Client: The target is a DUF2922 domain-containing protein from Synergistota.

Target sequence: MKTLRMIFNTADDDRWVLSLRYPKDDITAAEVETAMQTIVDNDVFVSGPVSIAGAEIVDRTVTELL

Starting antibody Fv, numbered sequentially along each chain: VH: EVQLLQSGAELVRPGALVKLSCKASGFSLLLYYMHWVKQRPEQGLEWFGWILPLLVPTIYDPKFQGKASITADTSSNTAYLQLSSLTSEDTAVYYCAGRSIFNPDMQYWGQGTSVTVSS VL: DVLMTQTPLSLPVSLGDQASISCRSSQSLVDDDGDTYLEWYLQKPGQSPKLLIYKASNLASGVPDRFSGSGSGTDFTLKISRVEAEDLGVYYCFQNLDDPLTFGGGTKLEIK

In silico complex, binder last:
């Protein structure tokens, strides 16, 4: 299972992480940037994200042995 | 004012293909997980899959992969479910449901679309 | 797949009774952050499902406080302190932790 971690700056000099399940293997940095900017532009919270800080893909696999 | 409006009932023959729509009003579906749920007559609810239009990822229940195609058109604010190779097992009501990526209790359900597959 | 087992399948009640519905998952529904991804829905006849409880115990907006949810890792309970006519219908538990997402088989709350 892959998780896209979108990391934003907030107005309070903090960071806020939105994690989405993201099964596609072919996402580009440009697609992620566009999505994150859309989130910033559509923020409905006063203290929500104000700018992009970064993004990462976490690919986590659990193999059950017993 | 805020709603998901699904397309009208379908009466189709076995082997046919149908495309159901789910139009969002009062919110942008870009920021919602759009789920599809099947309910056969007098049966329980069965999750089909979801799409996140913001990034266009789609996850299906494996047993519906190949049967179902879930897409979205952000310019028309509409999600779609396409069902192929229809059989009597596909006779059901199909619901769309949107869940906010921010708030898990912020969700909307469509009214459902009845699909009847008759020979 | 996470199997969701509800009991009972049918729960006949009189108005004003307490009601209790059980849901058991085949795997823990607790994520790495300690949140529990168990939801309860009510589907009234001819209607779409409606969210009652999220994260096992939180009341959804607009849901009366006679509804409550509780549970640990794999065992969950929905309680109605005083059944009213508007509460009749089919109750589903739902796990939102692991794909494919899965519903329980449903519990029909009906008049004796």
């Amino acid at each position: 299972m892959k998780t896209l971690r979108m990391i934003f700056n907030t107005a309070d000099d903090d960071r806020w992480v939105l994690s989405l399940r993201y099964p596609k293997d072919d996402i580009t940095a440009a697609e992620v940037e566009t999505a994150m900017q859309t989130i910033v532009d559509n923020d409905v919270f006063v203290s929500g994200p104000v700018s992009i800080a970064g993004a990462e893909i976490v690919d986590r696999t659990v193999t059950e042995l017993l | 004012e805020v709603q998901l409006l699904q397309s009208g009932a379908e009466l189709v023959r076995p082997g046919a293909l149908v495309k159901l729509s789910c139009k969002a009003s009062g919110f942008s579906l870009l920021l919602y997980y759009m789920h599809w749920v099947k309910q056969r007559p007098e049966q329980g609810l069965e999750w089909f899959g979801w799409i996140l239009p913001l990034l266009v990822p789609t996850i299906y229940d494996p047993k519906f992969q190949g049967k179902a195609s879930i897409t979205a058109d952000t310019s028309s604010n509409t999600a779609y479910l396409q069902l192929s190779s229809l059989t009597s097992e596909d006779t059901a009501v199909y619901y769309c449901a949107g869940r906010s990526i921010f708030n898990p209790d912020m969700q909307y359900w469509g009214q459902g679309t009845s699909v009847t597959v008759s020979s | 797949d996470v199997l969701m087992t509800q009991t009972p399948l049918s729960l006949p009640v009189s108005l004003g009774d307490q009601a209790s519905i059980s849901c058991r998952s085949s795997q823990s529904l607790v994520d790495d952050d300690g949140d529990t991804y168990l939801e309860w829905y009510l589907q009234k006849p001819g209607q779409s499902p409606k969210l009652l409880i999220y994260k096992a115990s939180n009341l959804a907006s607009g849901v009366p406080d006679r509804f409550s949810g509780s549970g640990s890792g794999t065992d969950f309970t929905l309680k109605i302190s005083r059944v009213e006519a508007e509460d009749l219908g089919v109750y589903y538990c739902f796990q939102n932790l692991d794909d494919p997402l899965t519903f329980g088989g449903g519990t029909k709350l009906e008049i004796k």

Consultant: All structures and binding outcomes here are computed predictions, not measurements.

Client: What does HC Pro57→Asn, in CDR-H2, do?

Consultant: Predicted binding is stronger, so this becomes the working design. Proline rests against target Lys24, whereas asparagine hydrogen-bonds to the backbone of target Tyr22. That exposed loop probably suits a side chain that can reach it with a polar group, which proline lacks.

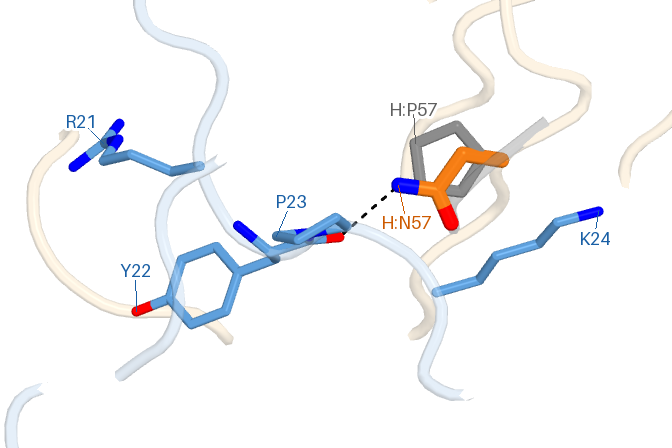
HC Pro57→Asn beside target Arg21 to Lys24, with the old side chain gray, the new one orange and target residues blue. Here and below, any dashes link polar atoms that lie close in one sampled model; only those that persist from model to model count as bonds in the text.

Client: And LC Asn96→Asp/Leu97→Asp, in CDR-L3?

Consultant: Predicted binding is about the same, and the working design stays. Both positions keep their backbone hydrogen bonds to target Arg21, and Asp96 adds a salt bridge to it. The cost of stripping water from the new charges may offset that attraction.

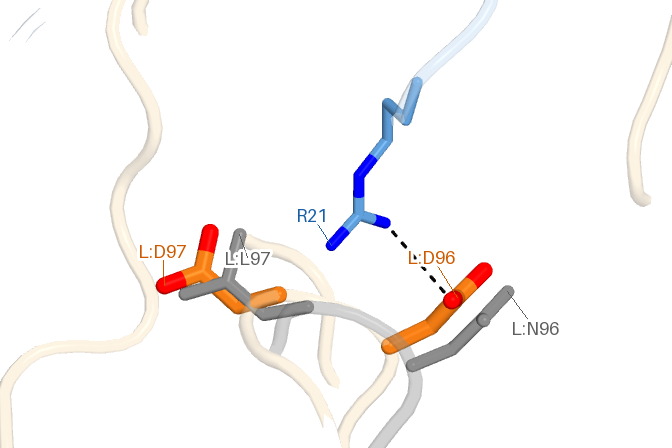
LC Asn96→Asp/Leu97→Asp with target Arg21.

Client: What about HC Asn57→Trp?

Consultant: It is a comparable predicted binder, so asparagine remains. Tryptophan gives up the hydrogen bond to target Tyr22 and lies across target Leu20, Tyr22, Pro23 and Lys24. Broad surface contact can apparently substitute for the polar bond.

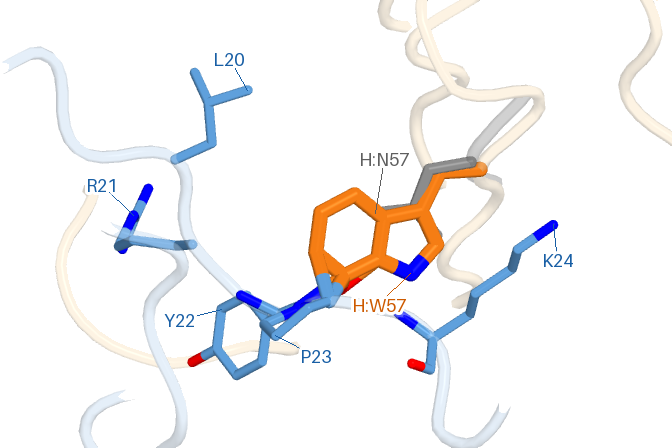
HC Asn57→Trp against target Leu20 to Lys24.

Client: How does HC Val56→Asp/LC Leu97→Phe fare?

Consultant: This variant is expected to be a stronger binder and becomes the working design. HC position 56 only grazes target Lys24 with either residue. LC Phe97 keeps the backbone hydrogen bond to target Arg21 and adds one to Tyr22, while HC Trp50 settles against Tyr22 and HC Phe102 against target Leu18. The loops may sit more snugly, but neither edit can be credited alone.

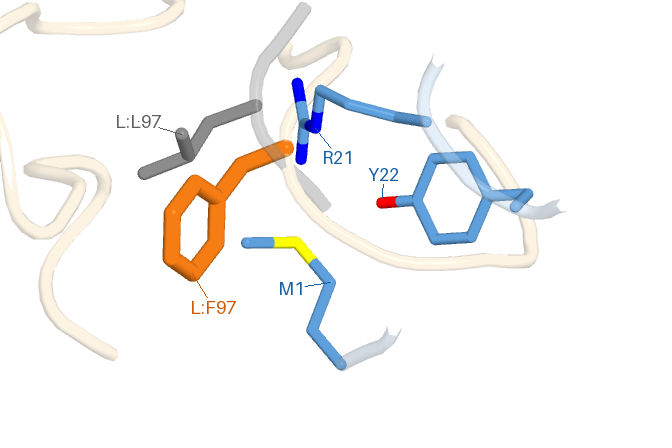
LC Leu97→Phe near target Met1, Arg21 and Tyr22.

Client: What happens with LC Asp32→Tyr/Asp98→Ser?

Consultant: Predicted binding holds steady, and neither edit is kept. In CDR-L1, Tyr32 still touches target Arg60 but cannot form aspartate's salt bridge. Position 98 stays at the fringe of target Arg21 and Tyr22, so it has little to lose.

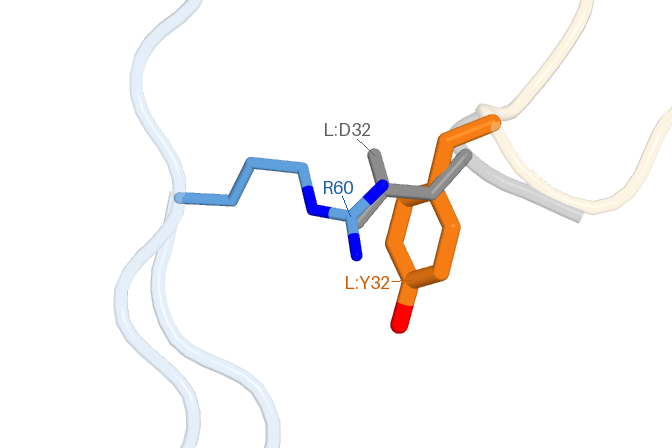
LC Asp32→Tyr beside target Arg60.

Client: And HC Leu54→Tyr/LC Asp32→Ala?

Consultant: This is a much poorer predicted binder, so it is dropped. HC Leu54 sits against the target helix at Ala35, Thr38 and Ile39; tyrosine leaves Thr38 and reaches target Met6. LC Ala32 loses hold of target Arg60, and in CDR-H3, Ile101 and Phe102 lose target Leu20 and Leu18, respectively. The bulky ring may disturb this hydrophobic patch, though the alanine could contribute to the loss.

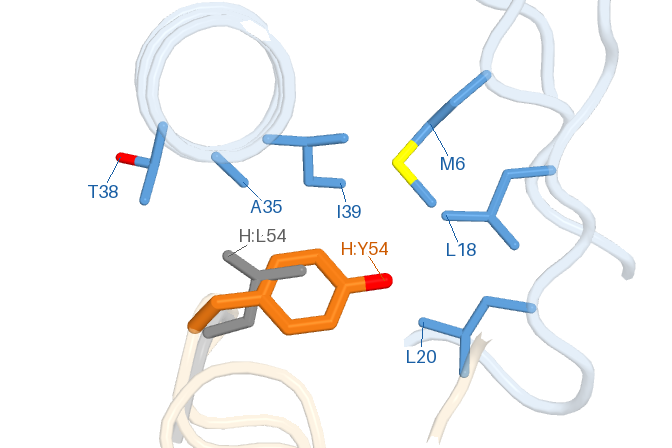
HC Leu54→Tyr among target Met6, Leu18, Leu20, Ala35, Thr38 and Ile39.

Client: What of LC Tyr37→Trp/Asn96→Thr?

Consultant: Predicted binding hardly moves, and the working design stands. Either ring at 37 merely brushes target Arg21. Position 96 bonds to that arginine through the backbone, which probably explains why threonine serves as well as asparagine.

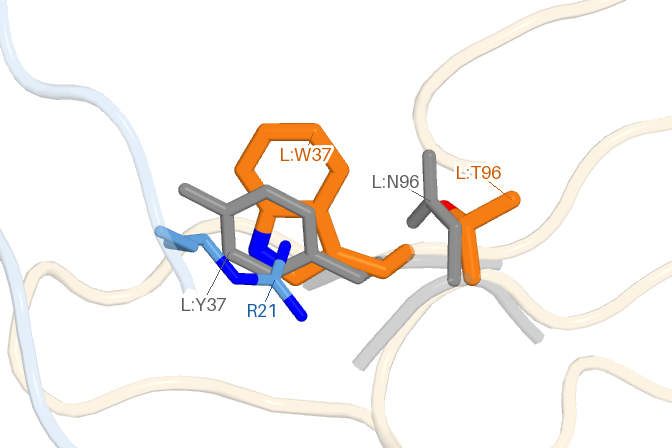
LC Tyr37→Trp/Asn96→Thr around target Arg21.

Client: Does LC Asp32→Tyr do anything by itself?

Consultant: It is expected to bind about equally well and is not adopted. Contact with target Arg60 survives while the salt bridge goes. That bridge therefore seems dispensable, at least with an aromatic ring in its place.

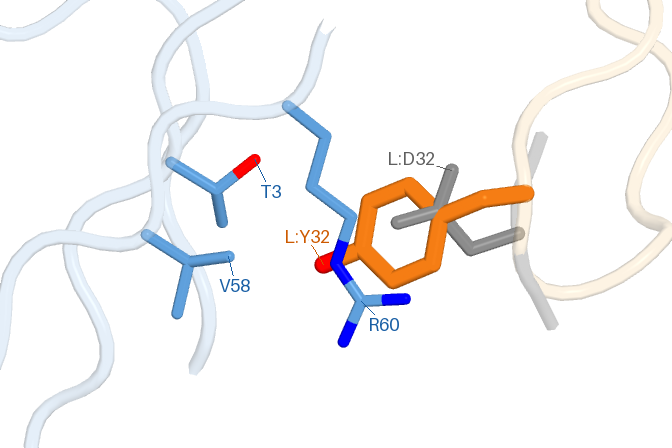
LC Asp32→Tyr near target Thr3, Val58 and Arg60.

Client: How about HC Leu31→Val/LC Asp31→Glu?

Consultant: The result is a better predicted binder, and it takes over as the working design. In CDR-H1, Leu31 only skims target Ile39 and Asn42, whereas Val31 meets target Phe45, joined by HC Ser28 and Leu30. LC Glu31, longer than aspartate, just reaches target Met1 and Arg21. HC Leu54 lets go of target Thr38 and Ile39. Covering the Phe45 ring is a plausible source of the gain, although the edits are not separated.

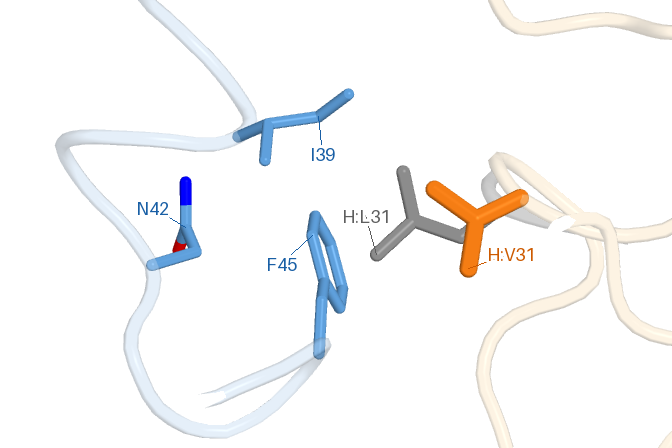
HC Leu31→Val with target Ile39, Asn42 and Phe45.

Client: What does HC Phe102→Leu/LC Asp98→Leu give?

Consultant: Predicted binding is similar, so both edits are left out. HC Leu102 retains phenylalanine's contacts with target Trp16, Leu18, Phe45 and Val46, losing only Ile39. LC Leu98 forfeits a hydrogen bond to target Tyr22. The hydrophobic patch seems to accept an aliphatic side chain as well as a ring.

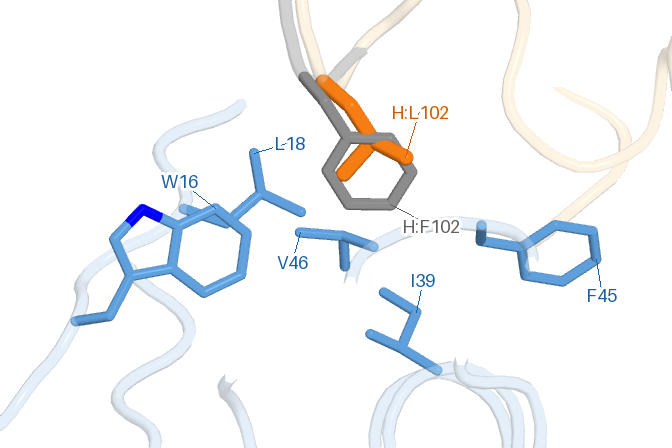
HC Phe102→Leu among target Trp16, Leu18, Ile39, Phe45 and Val46.

Client: And HC Trp50→Phe?

Consultant: There is no real change in predicted binding, and tryptophan stays. Both rings lean on target Tyr22, so the smaller one appears sufficient. Nearby hydrogen bonds rearrange, with HC Tyr33 gaining one to the target Arg21 backbone and LC Asp98 losing its bond to Tyr22.

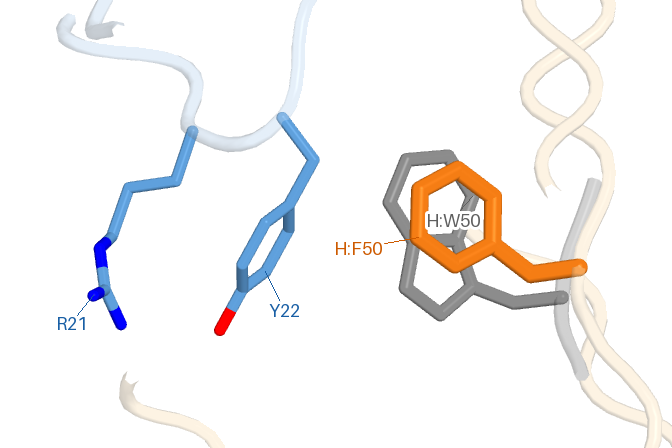
HC Trp50→Phe beside target Arg21 and Tyr22.

Client: What about LC Asp32→Gly/Phe97→Arg?

Consultant: This variant is an equivalent predicted binder and is not carried forward. Gly32 loses the salt bridge and makes only faint contact with target Arg60 and Val62. Arg97 preserves the backbone hydrogen bonds to target Arg21 and Tyr22, suggesting that the main chain matters most there. Tolerance of glycine at 32 also points to HC Tyr54 as the likelier cause of the earlier drop.

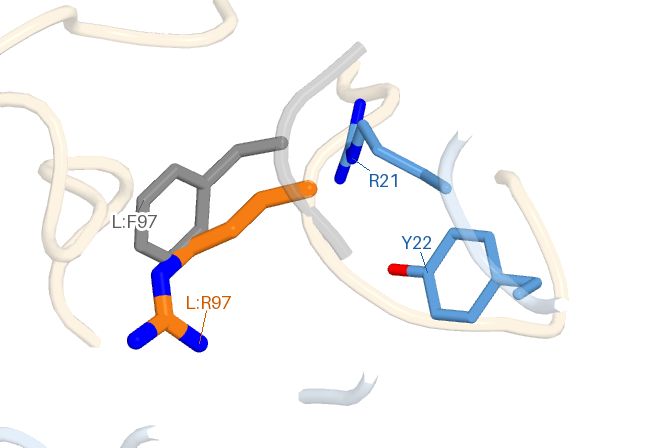
LC Phe97→Arg with target Arg21 and Tyr22.

Client: How does LC Asp99→Ser/Pro100→Val turn out?

Consultant: Predicted binding is stronger, making this the working design. Like aspartate, Ser99 rests on target Tyr22 and bonds to it through the backbone. Position 100 has no lasting target contact either way, and LC Asp98 loses its bond to Tyr22. The contacts do not explain the gain; removing a charge or a proline might let CDR-L3 settle more comfortably.

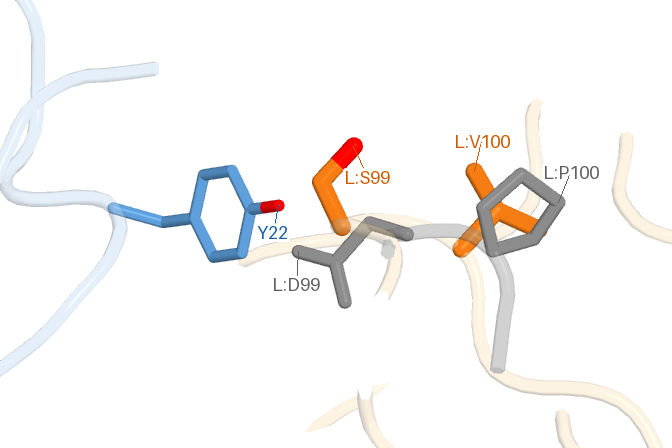
LC Asp99→Ser/Pro100→Val near target Tyr22.

Client: And HC Leu54→Gln/LC Ser99→Lys?

Consultant: It is expected to be a weaker binder, so the working design is unchanged. HC Gln54 keeps target Ala35 and adds Thr38, while LC Lys99 holds target Tyr22 as serine does. HC Asp56 loses the backbone hydrogen bond it has by now formed with target Lys24. A polar amide may suit the helix less than leucine, or lysine may be unwelcome near the target's basic loop.

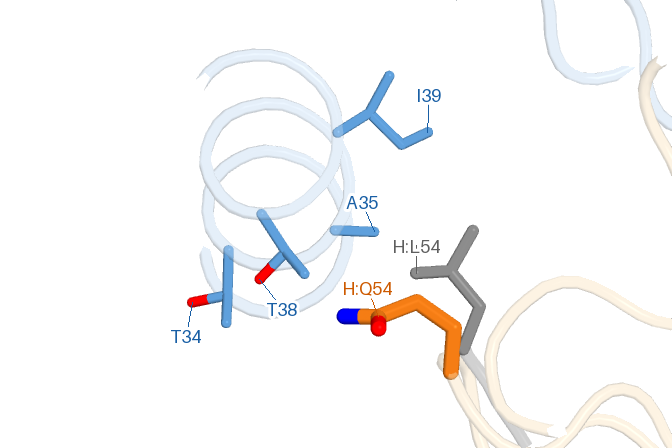
HC Leu54→Gln against target Thr34, Ala35, Thr38 and Ile39.

Client: What does HC Val31→Lys/Asp56→Ser do?

Consultant: Predicted binding is far weaker, and the variant is discarded. Lys31 shifts from target Phe45 to Val44, HC Ser28 and Leu30 also lose Phe45, and HC Ile101 leaves target Leu20. Ser56 keeps the backbone bond to target Lys24. A charged side chain breaking up the Phe45 cluster is the likelier cause, though losing the negative charge near Lys24 may matter too.

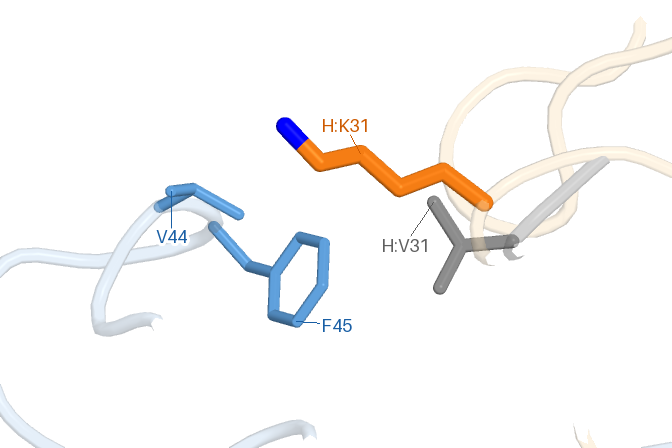
HC Val31→Lys beside target Val44 and Phe45.

Client: Which design comes out best overall?

Consultant: The one carrying HC Leu31→Val/Val56→Asp/Pro57→Asn and LC Asp31→Glu/Leu97→Phe/Asp99→Ser/Pro100→Val. It is expected to be a much stronger binder than the start, and its interface is predicted with confidence.

Final sequence: VH: EVQLLQSGAELVRPGALVKLSCKASGFSLLVYYMHWVKQRPEQGLEWFGWILPLLDNTIYDPKFQGKASITADTSSNTAYLQLSSLTSEDTAVYYCAGRSIFNPDMQYWGQGTSVTVSS VL: DVLMTQTPLSLPVSLGDQASISCRSSQSLVEDDGDTYLEWYLQKPGQSPKLLIYKASNLASGVPDRFSGSGSGTDFTLKISRVEAEDLGVYYCFQNFDSVLTFGGGTKLEIK

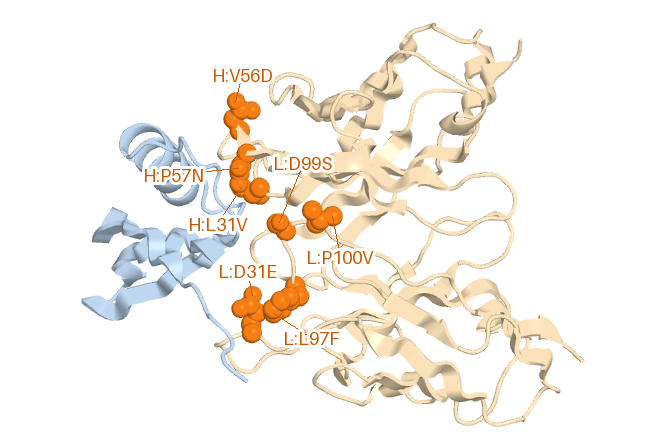
The final complex, with the target pale blue, the binder pale orange and side chains that differ from the start as orange spheres.

Client: What does this target want from a binder?

Consultant: The predictions favor nonpolar cover for its hydrophobic face. HC Ile101 and Phe102 span target Trp16, Leu18, Leu20, Ile39, Phe45 and Val46, with leucine tolerated at 102. A compact valine at HC 31 joins HC Ser28 and Leu30 around target Phe45, while HC Leu54 and Leu55 meet the helix at Ala35.

Along target Arg21 to Lys24, they favor backbone hydrogen bonding from HC 55 and 56 and LC 96, 97 and 99, where several side chains can serve. HC 57 suits asparagine or tryptophan over proline, and either ring tried at HC 50 works. LC Glu31 ends up in a salt bridge with target Arg21, but the bridge from LC Asp32 to target Arg60 looks optional, and extra acids at LC 96 and 97 bring no predicted gain.

The edits to avoid are chiefly lysine at HC 31 and bulky or polar replacements for HC Leu54, bearing in mind that each appears only alongside another edit.